# Reading a Nanobody Interface with an XRE-Family Regulator

The starting design is a nanobody that lies across several helices and an extended loop of its target, an Actinomycetota transcriptional regulator with an XRE-family helix-turn-helix domain. All structures and binding outcomes here are computer predictions, not measurements.

Target: MVLLRRYIGGVLREYRAERNLTLHEVAKPARVSKGYLSEVERGKKEASSEVLAAVAAALDVPLSQIILDVGFKMAATEGIIPDSVPADLVDRYGSELVEL

Starting nanobody: EVQLQESGGGLVQAGGSLRLSCAASGRSYRPITMGWFRQAPGKEREFVAEIIWAIGKPYYADSVKGRFTISRDNAKNTVYLQMNSLKPEDTAVYYCAARYSVLGGSEYWGQGTQVTVSS

Computed backbone of the complex, before any changes:
Amino acid sequence: MVLLRRYIGGVLREYRAERNLTLHEVAKPARVSKGYLSEVERGKKEASSEVLAAVAAALDVPLSQIILDVGFKMAATEGIIPDSVPADLVDRYGSELVEL
Amino acid sequence: EVQLQESGGGLVQAGGSLRLSCAASGRSYRPITMGWFRQAPGKEREFVAEIIWAIGKPYYADSVKGRFTISRDNAKNTVYLQMNSLKPEDTAVYYCAARYSVLGGSEYWGQGTQVTVSS
């Protein structure tokens, strides 16, 4: 079983790598030590909601997008991702305008 | 504003190969999905392939399974469509599409790139 903190840490590290940022460059604006951020990224520490929000802000990524990425990775491990294209997804991309 | 820029289209003989690219810009975060649609003259736009960005899970239309491969590069915010064993029926304008919301209403389209397969 892979703990939630491992998925969260992994996604945070992916975004930091994509931006070519060091641990220091993210940890400083997030007001955490780089050692703590390293342990969060490796899934060894539970980060509070406040720390997650601060790290997300330092990465310039909405926290909600981090959570969605985590959700997709967990769903894949749980085996609940569909094997075939949902019909309404194809229709939505085709020519349909979506209104709320 | 999200912008999608396609490249890699062209003229190719039947049995040949092409690789399409689509680079996304305008957001600091990843799309939910990216993919490809195509439209031949006088026909409706049809689904070709898509990928769930976070996990790299691909989906294909039956007509292209085994011949086309979709992939993505996180560092470049770019999706690729490798098209092998091309047929004249694959001739179309290929459109890149990206979705940034699970709720709908955040779909973006490129301008399209022409693929022409001669017999």

Numbering is sequential along each chain, not by an antibody scheme. The binder's CDR1 meets an acidic patch, CDR2 covers target Phe72 and the following loop, and framework and CDR3 residues surround target Tyr93. Each round changes binder residues in the parent, the best design so far.

## Round 1

Problem: Ile55 rests against target Phe72, Lys73, Ala76 and Ile81, while Tyr100 grazes target Gln65. What follows from glutamine in place of Ile55 and valine in place of Tyr100?

Solution: The pair is predicted to weaken binding greatly, and no reliable pose emerges. Polar glutamine may suit this greasy patch poorly, though valine could contribute.

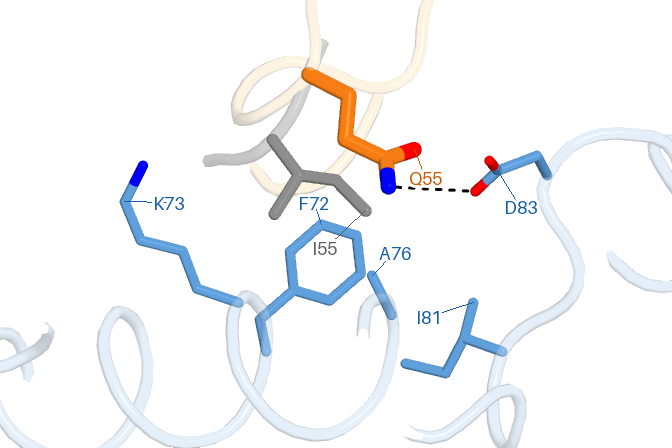
Glutamine (orange) in place of Ile55 (gray), with target Phe72, Lys73, Ala76 and Ile81 (blue). Here and below, any dashes link polar atoms that lie close in one sampled model; the text goes by what most predictions agree on, which may be fewer bonds.

## Round 2

Problem: Arg30 forms salt bridges with target Glu14, Glu18 and Asp69, and Thr33 hydrogen-bonds to target Tyr93. How does tyrosine in place of each fare?

Solution: The variant is inferior by the score, and its placement is uncertain. Removing a positive charge from among acids is a plausible cause.

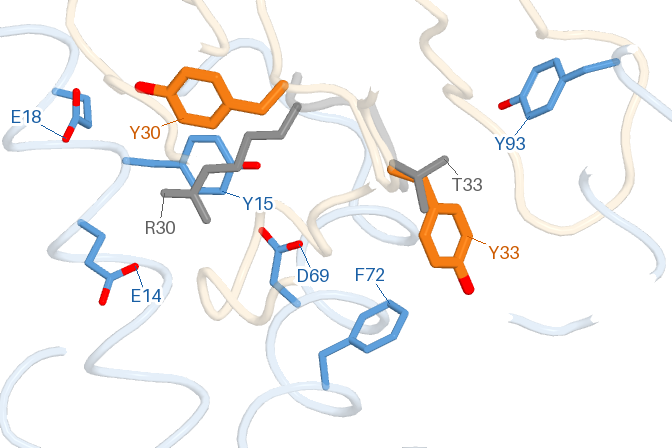
Tyrosines in place of Arg30 and Thr33, with target Glu14, Glu18, Asp69 and Tyr93.

## Round 3

Problem: Ser28 hydrogen-bonds to target Arg19 and the backbone of target Asp60. What does histidine in place of Ser28 do?

Solution: It is predicted to weaken binding. The pose is unsettled, but a ring probably cannot fit where the small hydroxyl bonds.

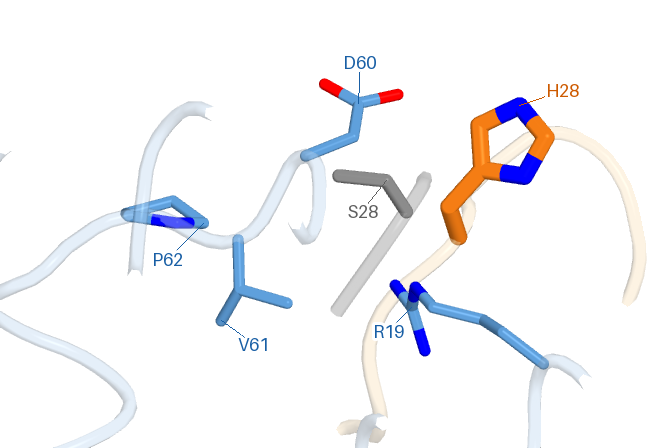
Histidine in place of Ser28, with target Arg19 and Asp60.

## Round 4

Problem: Arg99 lies against target Tyr93, and Val102 brushes target Leu68. What comes of valine in place of Arg99 and proline in place of Val102?

Solution: Superior by the score, this becomes the parent. Val99 keeps the Tyr93 contact, and Pro102 settles against Leu68. Proline may steady CDR3, and valine may help by removing positive charge near target Arg92; neither change is tested alone.

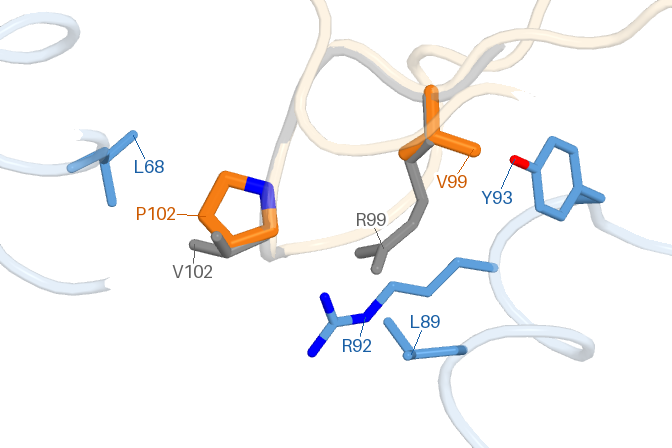
Valine in place of Arg99 and proline in place of Val102, with target Leu68, Arg92 and Tyr93.

## Round 5

Problem: Arg30 bridges the target's acidic patch. Tyr59 hydrogen-bonds to the backbone of target Pro82 and lines that loop through Pro86. What about tyrosine in place of Arg30 and leucine in place of Tyr59?

Solution: Binding is predicted to weaken sharply, with no trustworthy pose. The likely cost is losing both the salt bridges and the loop hydrogen bond.

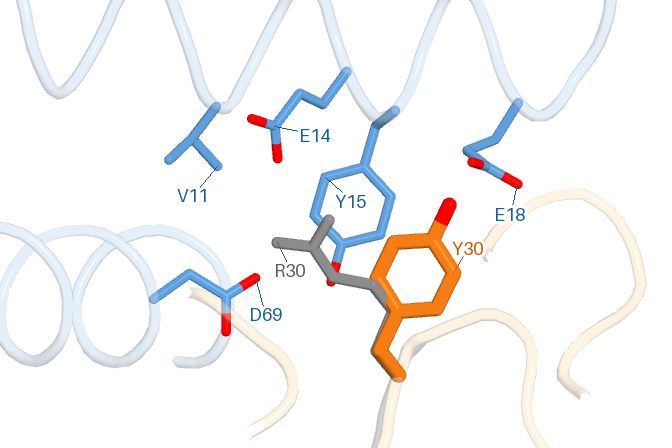
Tyrosine in place of Arg30, with target Glu14, Glu18 and Asp69.

## Round 6

Problem: Tyr59 follows the target loop, and Tyr100 has little contact with target Gln65. How do aspartate in place of Tyr59 and phenylalanine in place of Tyr100 compare?

Solution: The variant is far inferior by the score and cannot be placed reliably. Aspartate lacks the ring's broad surface and may repel target Asp83.

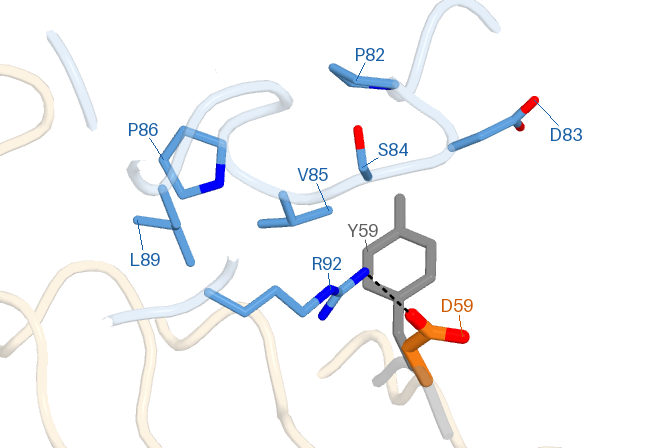
Aspartate in place of Tyr59, with target Pro82 through Pro86.

## Round 7

Problem: Ile55 touches the patch around target Phe72, and Tyr59 the adjoining loop. What happens with histidine in place of each?

Solution: Predicted binding weakens greatly, leaving the geometry uncertain. Histidine may be too polar at 55, too short at 59, or both.

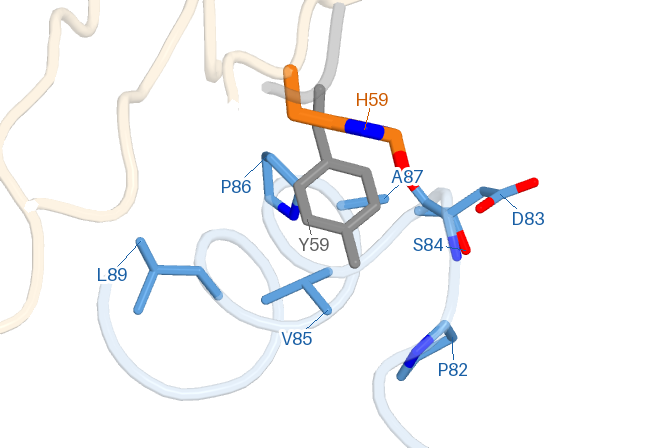
Histidine in place of Tyr59, with target Pro82 through Pro86.

## Round 8

Problem: Arg30 pairs with the target's acids, and Ile52 contacts target Phe72. What results from methionine in place of Arg30 and leucine in place of Ile52?

Solution: By the score this is far inferior, and it lacks a dependable pose. Methionine is long but cannot form salt bridges, and leucine's different branching may add a cost.

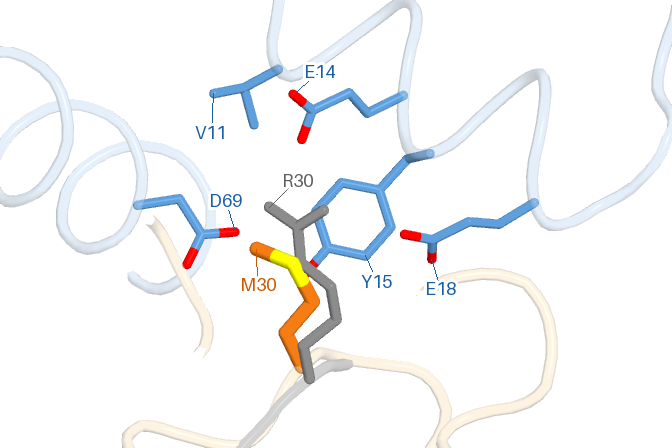
Methionine in place of Arg30, laid onto the parent's pose, with target Glu14, Glu18 and Asp69.

## Round 9

Problem: Tyr29 leans on target Pro62 and Gln65, and Ile52 on target Phe72. What do arginine in place of Tyr29 and threonine in place of Ile52 do?

Solution: They are predicted to weaken binding severely. No clear pose results, but both changes plausibly sacrifice nonpolar packing.

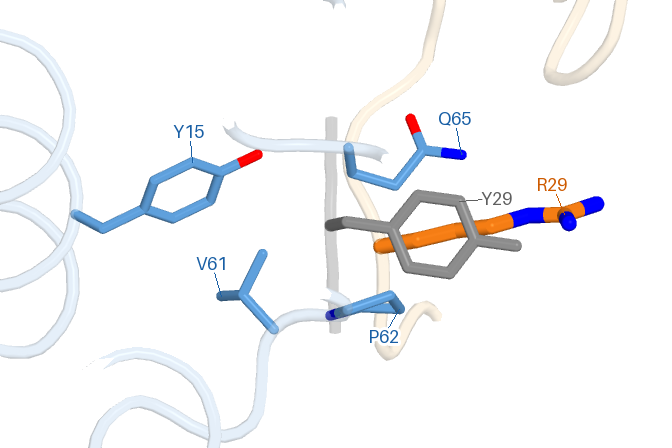
Arginine in place of Tyr29, laid onto the parent's pose, with target Pro62 and Gln65.

## Round 10

Problem: Pro102 sits against target Leu68. How does aspartate in place of Pro102 fare?

Solution: This change alone is far inferior by the score, with the docking unresolved. A charge beside leucine is probably unfavorable, and CDR3 may also lose rigidity.

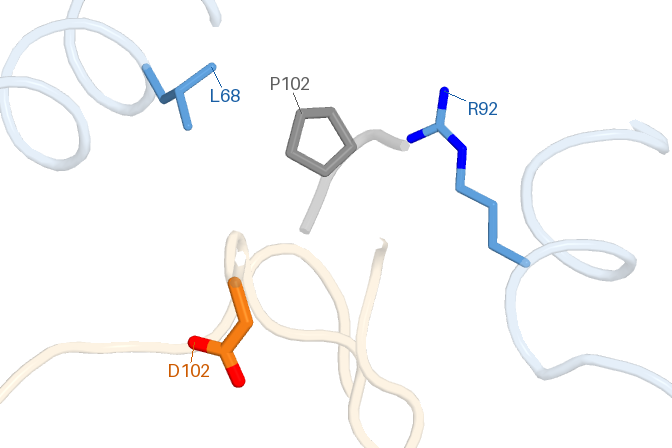
Aspartate in place of Pro102, laid onto the parent's pose, with target Leu68 and Arg92.

## Round 11

Problem: Tyr59 bonds to target Pro82, and Pro102 meets target Leu68. What follows from phenylalanine in place of Tyr59 and tyrosine in place of Pro102?

Solution: Binding is predicted to weaken greatly. Without a credible pose, the missing hydroxyl at 59 and the added bulk at 102 both remain suspects.

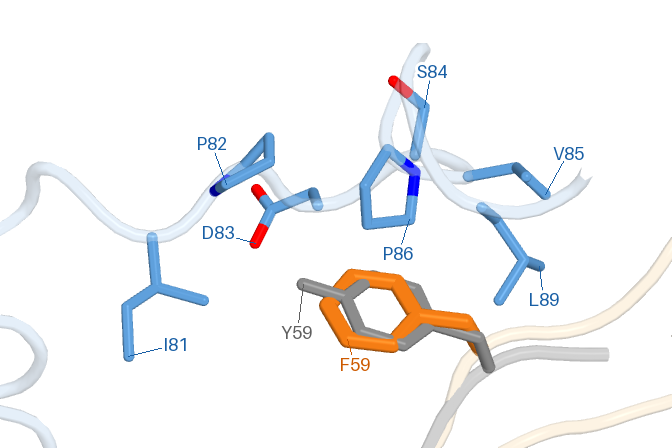
Phenylalanine in place of Tyr59, with target Ile81 through Pro86.

## Round 12

Problem: Val99 contacts target Tyr93, and Pro102 target Leu68. What about lysine in place of Val99 and valine in place of Pro102?

Solution: The result is inferior by the score. Val102 still reaches Leu68, but Lys99 sits near the positive target Arg92, suggesting repulsion. Losing proline may matter too.

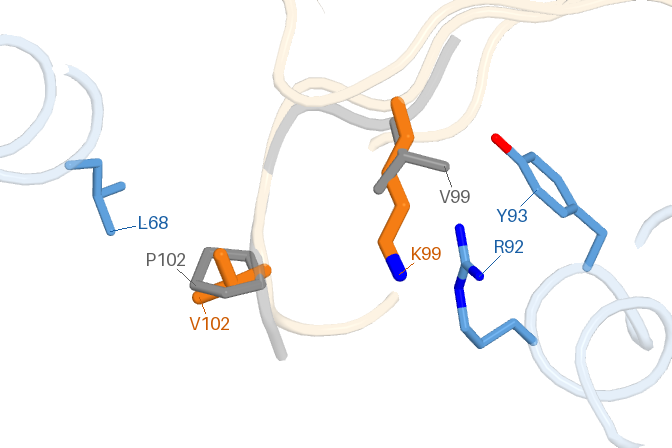
Lysine in place of Val99 and valine in place of Pro102, with target Leu68, Arg92 and Tyr93.

## Round 13

Problem: Ser28 hydrogen-bonds to target Arg19 and Asp60, and the Met34 backbone to target Tyr93. What comes of threonine in place of Ser28 and isoleucine in place of Met34?

Solution: The changes are predicted to strengthen binding, and both enter the parent. Thr28 keeps serine's bonds and adds packing against Asp60, while Ile34 only skims Tyr93. Threonine's extra methyl may help, though the credit cannot be divided.

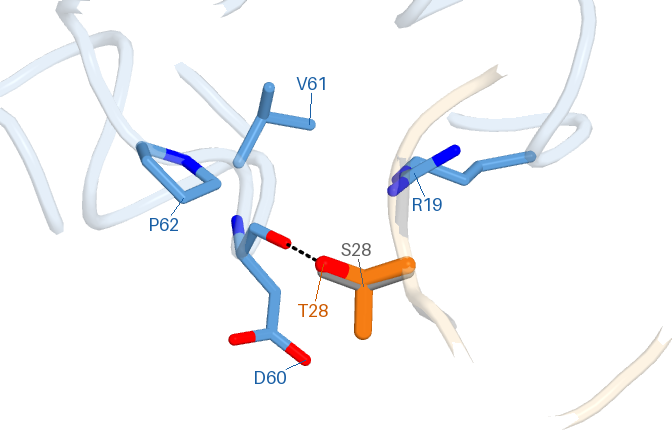
Threonine in place of Ser28, with target Arg19 and Asp60.

## Round 14

Problem: Lys57 forms a salt bridge with target Asp83, and Pro102 touches target Leu68. How do tyrosine in place of Lys57 and glycine in place of Pro102 fare?

Solution: The variant is far inferior by the score, its pose in doubt. Glycine probably loosens CDR3 and forfeits packing, while tyrosine cannot keep the salt bridge.

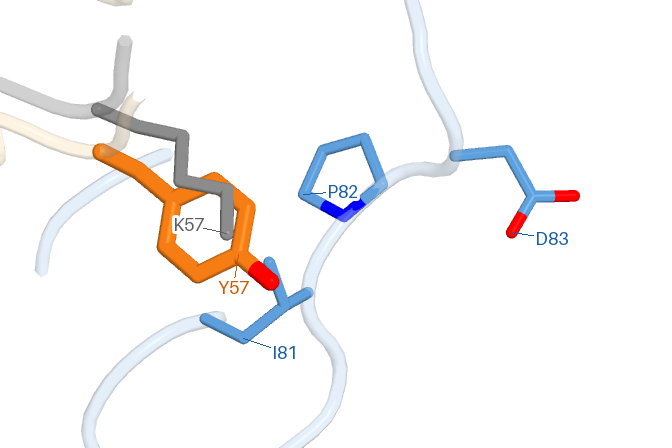
Tyrosine in place of Lys57, with target Ile81, Pro82 and Asp83.

## Round 15

Problem: Arg30 engages target Glu14, Glu18, Asp69 and Tyr15. What does lysine in place of Arg30 do?

Solution: It is predicted to weaken binding. Lys30 bridges only to Glu18, and binder Asn74 loses its contact with that residue. Charge alone seems insufficient: arginine's broad, forked tip can reach several partners at once.

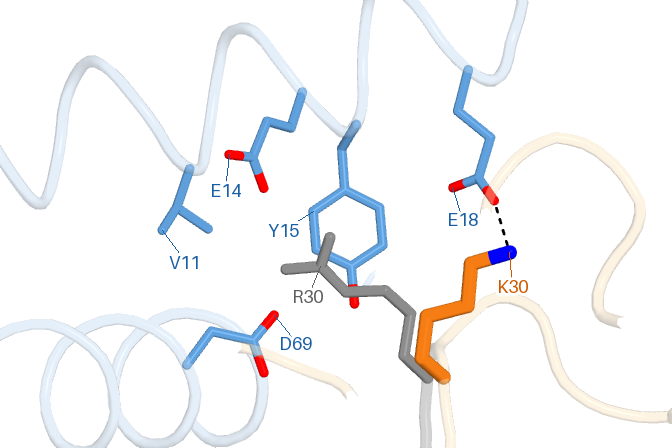
Lysine in place of Arg30, with target Glu14, Tyr15, Glu18 and Asp69.

## Round 16

Problem: Tyr29 rests on target Pro62 and Gln65. What happens with valine in place of Tyr29?

Solution: Valine is inferior by the score. It touches the same residues, but binder Arg30 loses its backbone hydrogen bond to target Tyr15, amid other shifts. The contacts give no clear explanation; perhaps the ring covers this surface better.

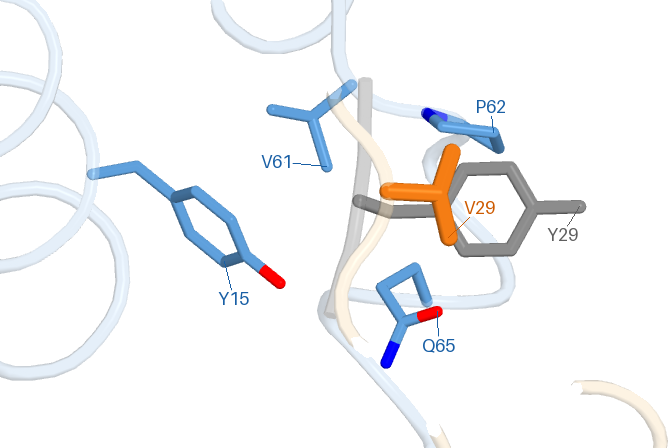
Valine in place of Tyr29, with target Tyr15, Pro62 and Gln65.

## Round 17

Problem: Ile52 meets target Phe72, and Tyr59 lines the target loop, bonding to Pro82. What results from leucine in place of Ile52 and phenylalanine in place of Tyr59?

Solution: Predicted binding weakens sharply. Leu52 keeps Phe72 and adds target Ile81, whereas Phe59 loses the hydrogen bond and its contacts with target Pro82 and Pro86. This suggests that the hydroxyl anchors the ring, though leucine may share the blame.

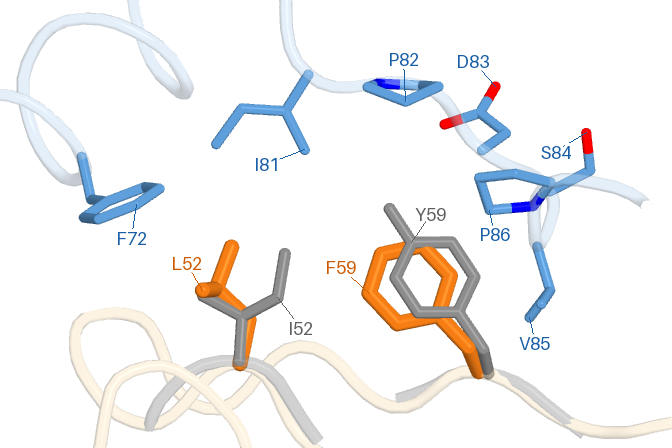
Leucine in place of Ile52 and phenylalanine in place of Tyr59, with target Phe72 and Ile81 through Pro86.

## Round 18

Problem: Glu50 touches target Leu89 and hydrogen-bonds to target Tyr93. How does isoleucine in place of Glu50 fare?

Solution: It is predicted to strengthen binding greatly and is carried forward. Ile50 packs against Tyr93. Binder Ala54 gains contact with target Phe72, binder Tyr59 reaches Leu89, and the backbone of binder Ser101 bonds to target Arg92. Binder Lys57 loses its salt bridge, and Arg30 its backbone bond. Burying glutamate's charge probably costs more than its hydrogen bond repays.

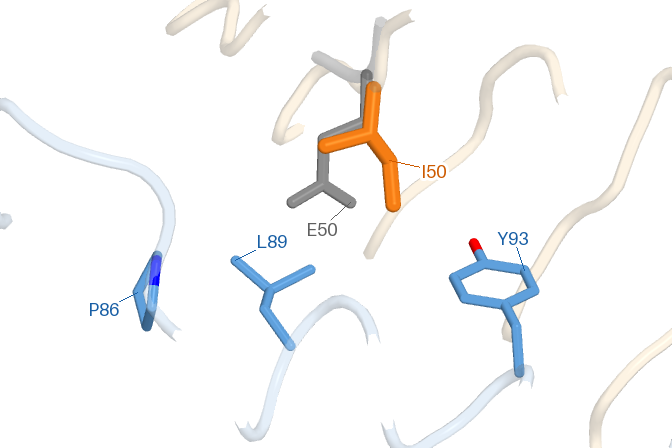
Isoleucine in place of Glu50, with target Pro86, Leu89 and Tyr93.

## The resulting design

The best design comes from round 18 and is far superior to the start by the score. It carries Thr28, Ile34, Ile50, Val99 and Pro102, and its interface is confidently modelled.

Final nanobody: EVQLQESGGGLVQAGGSLRLSCAASGRTYRPITIGWFRQAPGKEREFVAIIIWAIGKPYYADSVKGRFTISRDNAKNTVYLQMNSLKPEDTAVYYCAAVYSPLGGSEYWGQGTQVTVSS

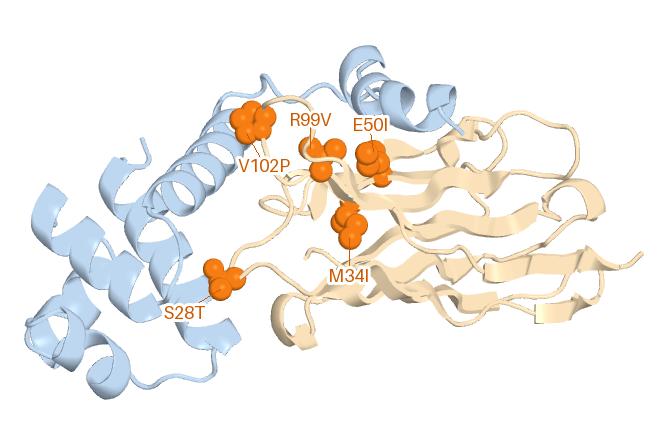
The final complex, with the target pale blue, the binder pale orange and side chains that differ from the start as orange spheres.

## What this target wants

In CDR1, the predictions favor arginine at 30 to span target Glu14, Glu18 and Asp69, a small hydroxyl-bearing residue at 28 for target Asp60, and tyrosine at 29. In CDR2, they favor isoleucines at 52 and 55 against target Phe72 and tyrosine at 59 along the target loop, although that evidence comes from paired changes.

Around target Tyr93, they favor nonpolar side chains: most clearly isoleucine at 50, and probably valine at 99, alongside the binder's untested Phe37 and Trp109. Proline is preferred at 102, perhaps for its shape, since its final contact is a backbone bond to target Arg92.

The predictions argue against acids at binder positions 50 and 102, histidine at 28, valine at 29 and even lysine at 30. Less directly, they discourage positive charge at 99 and removal of the hydroxyl at 59.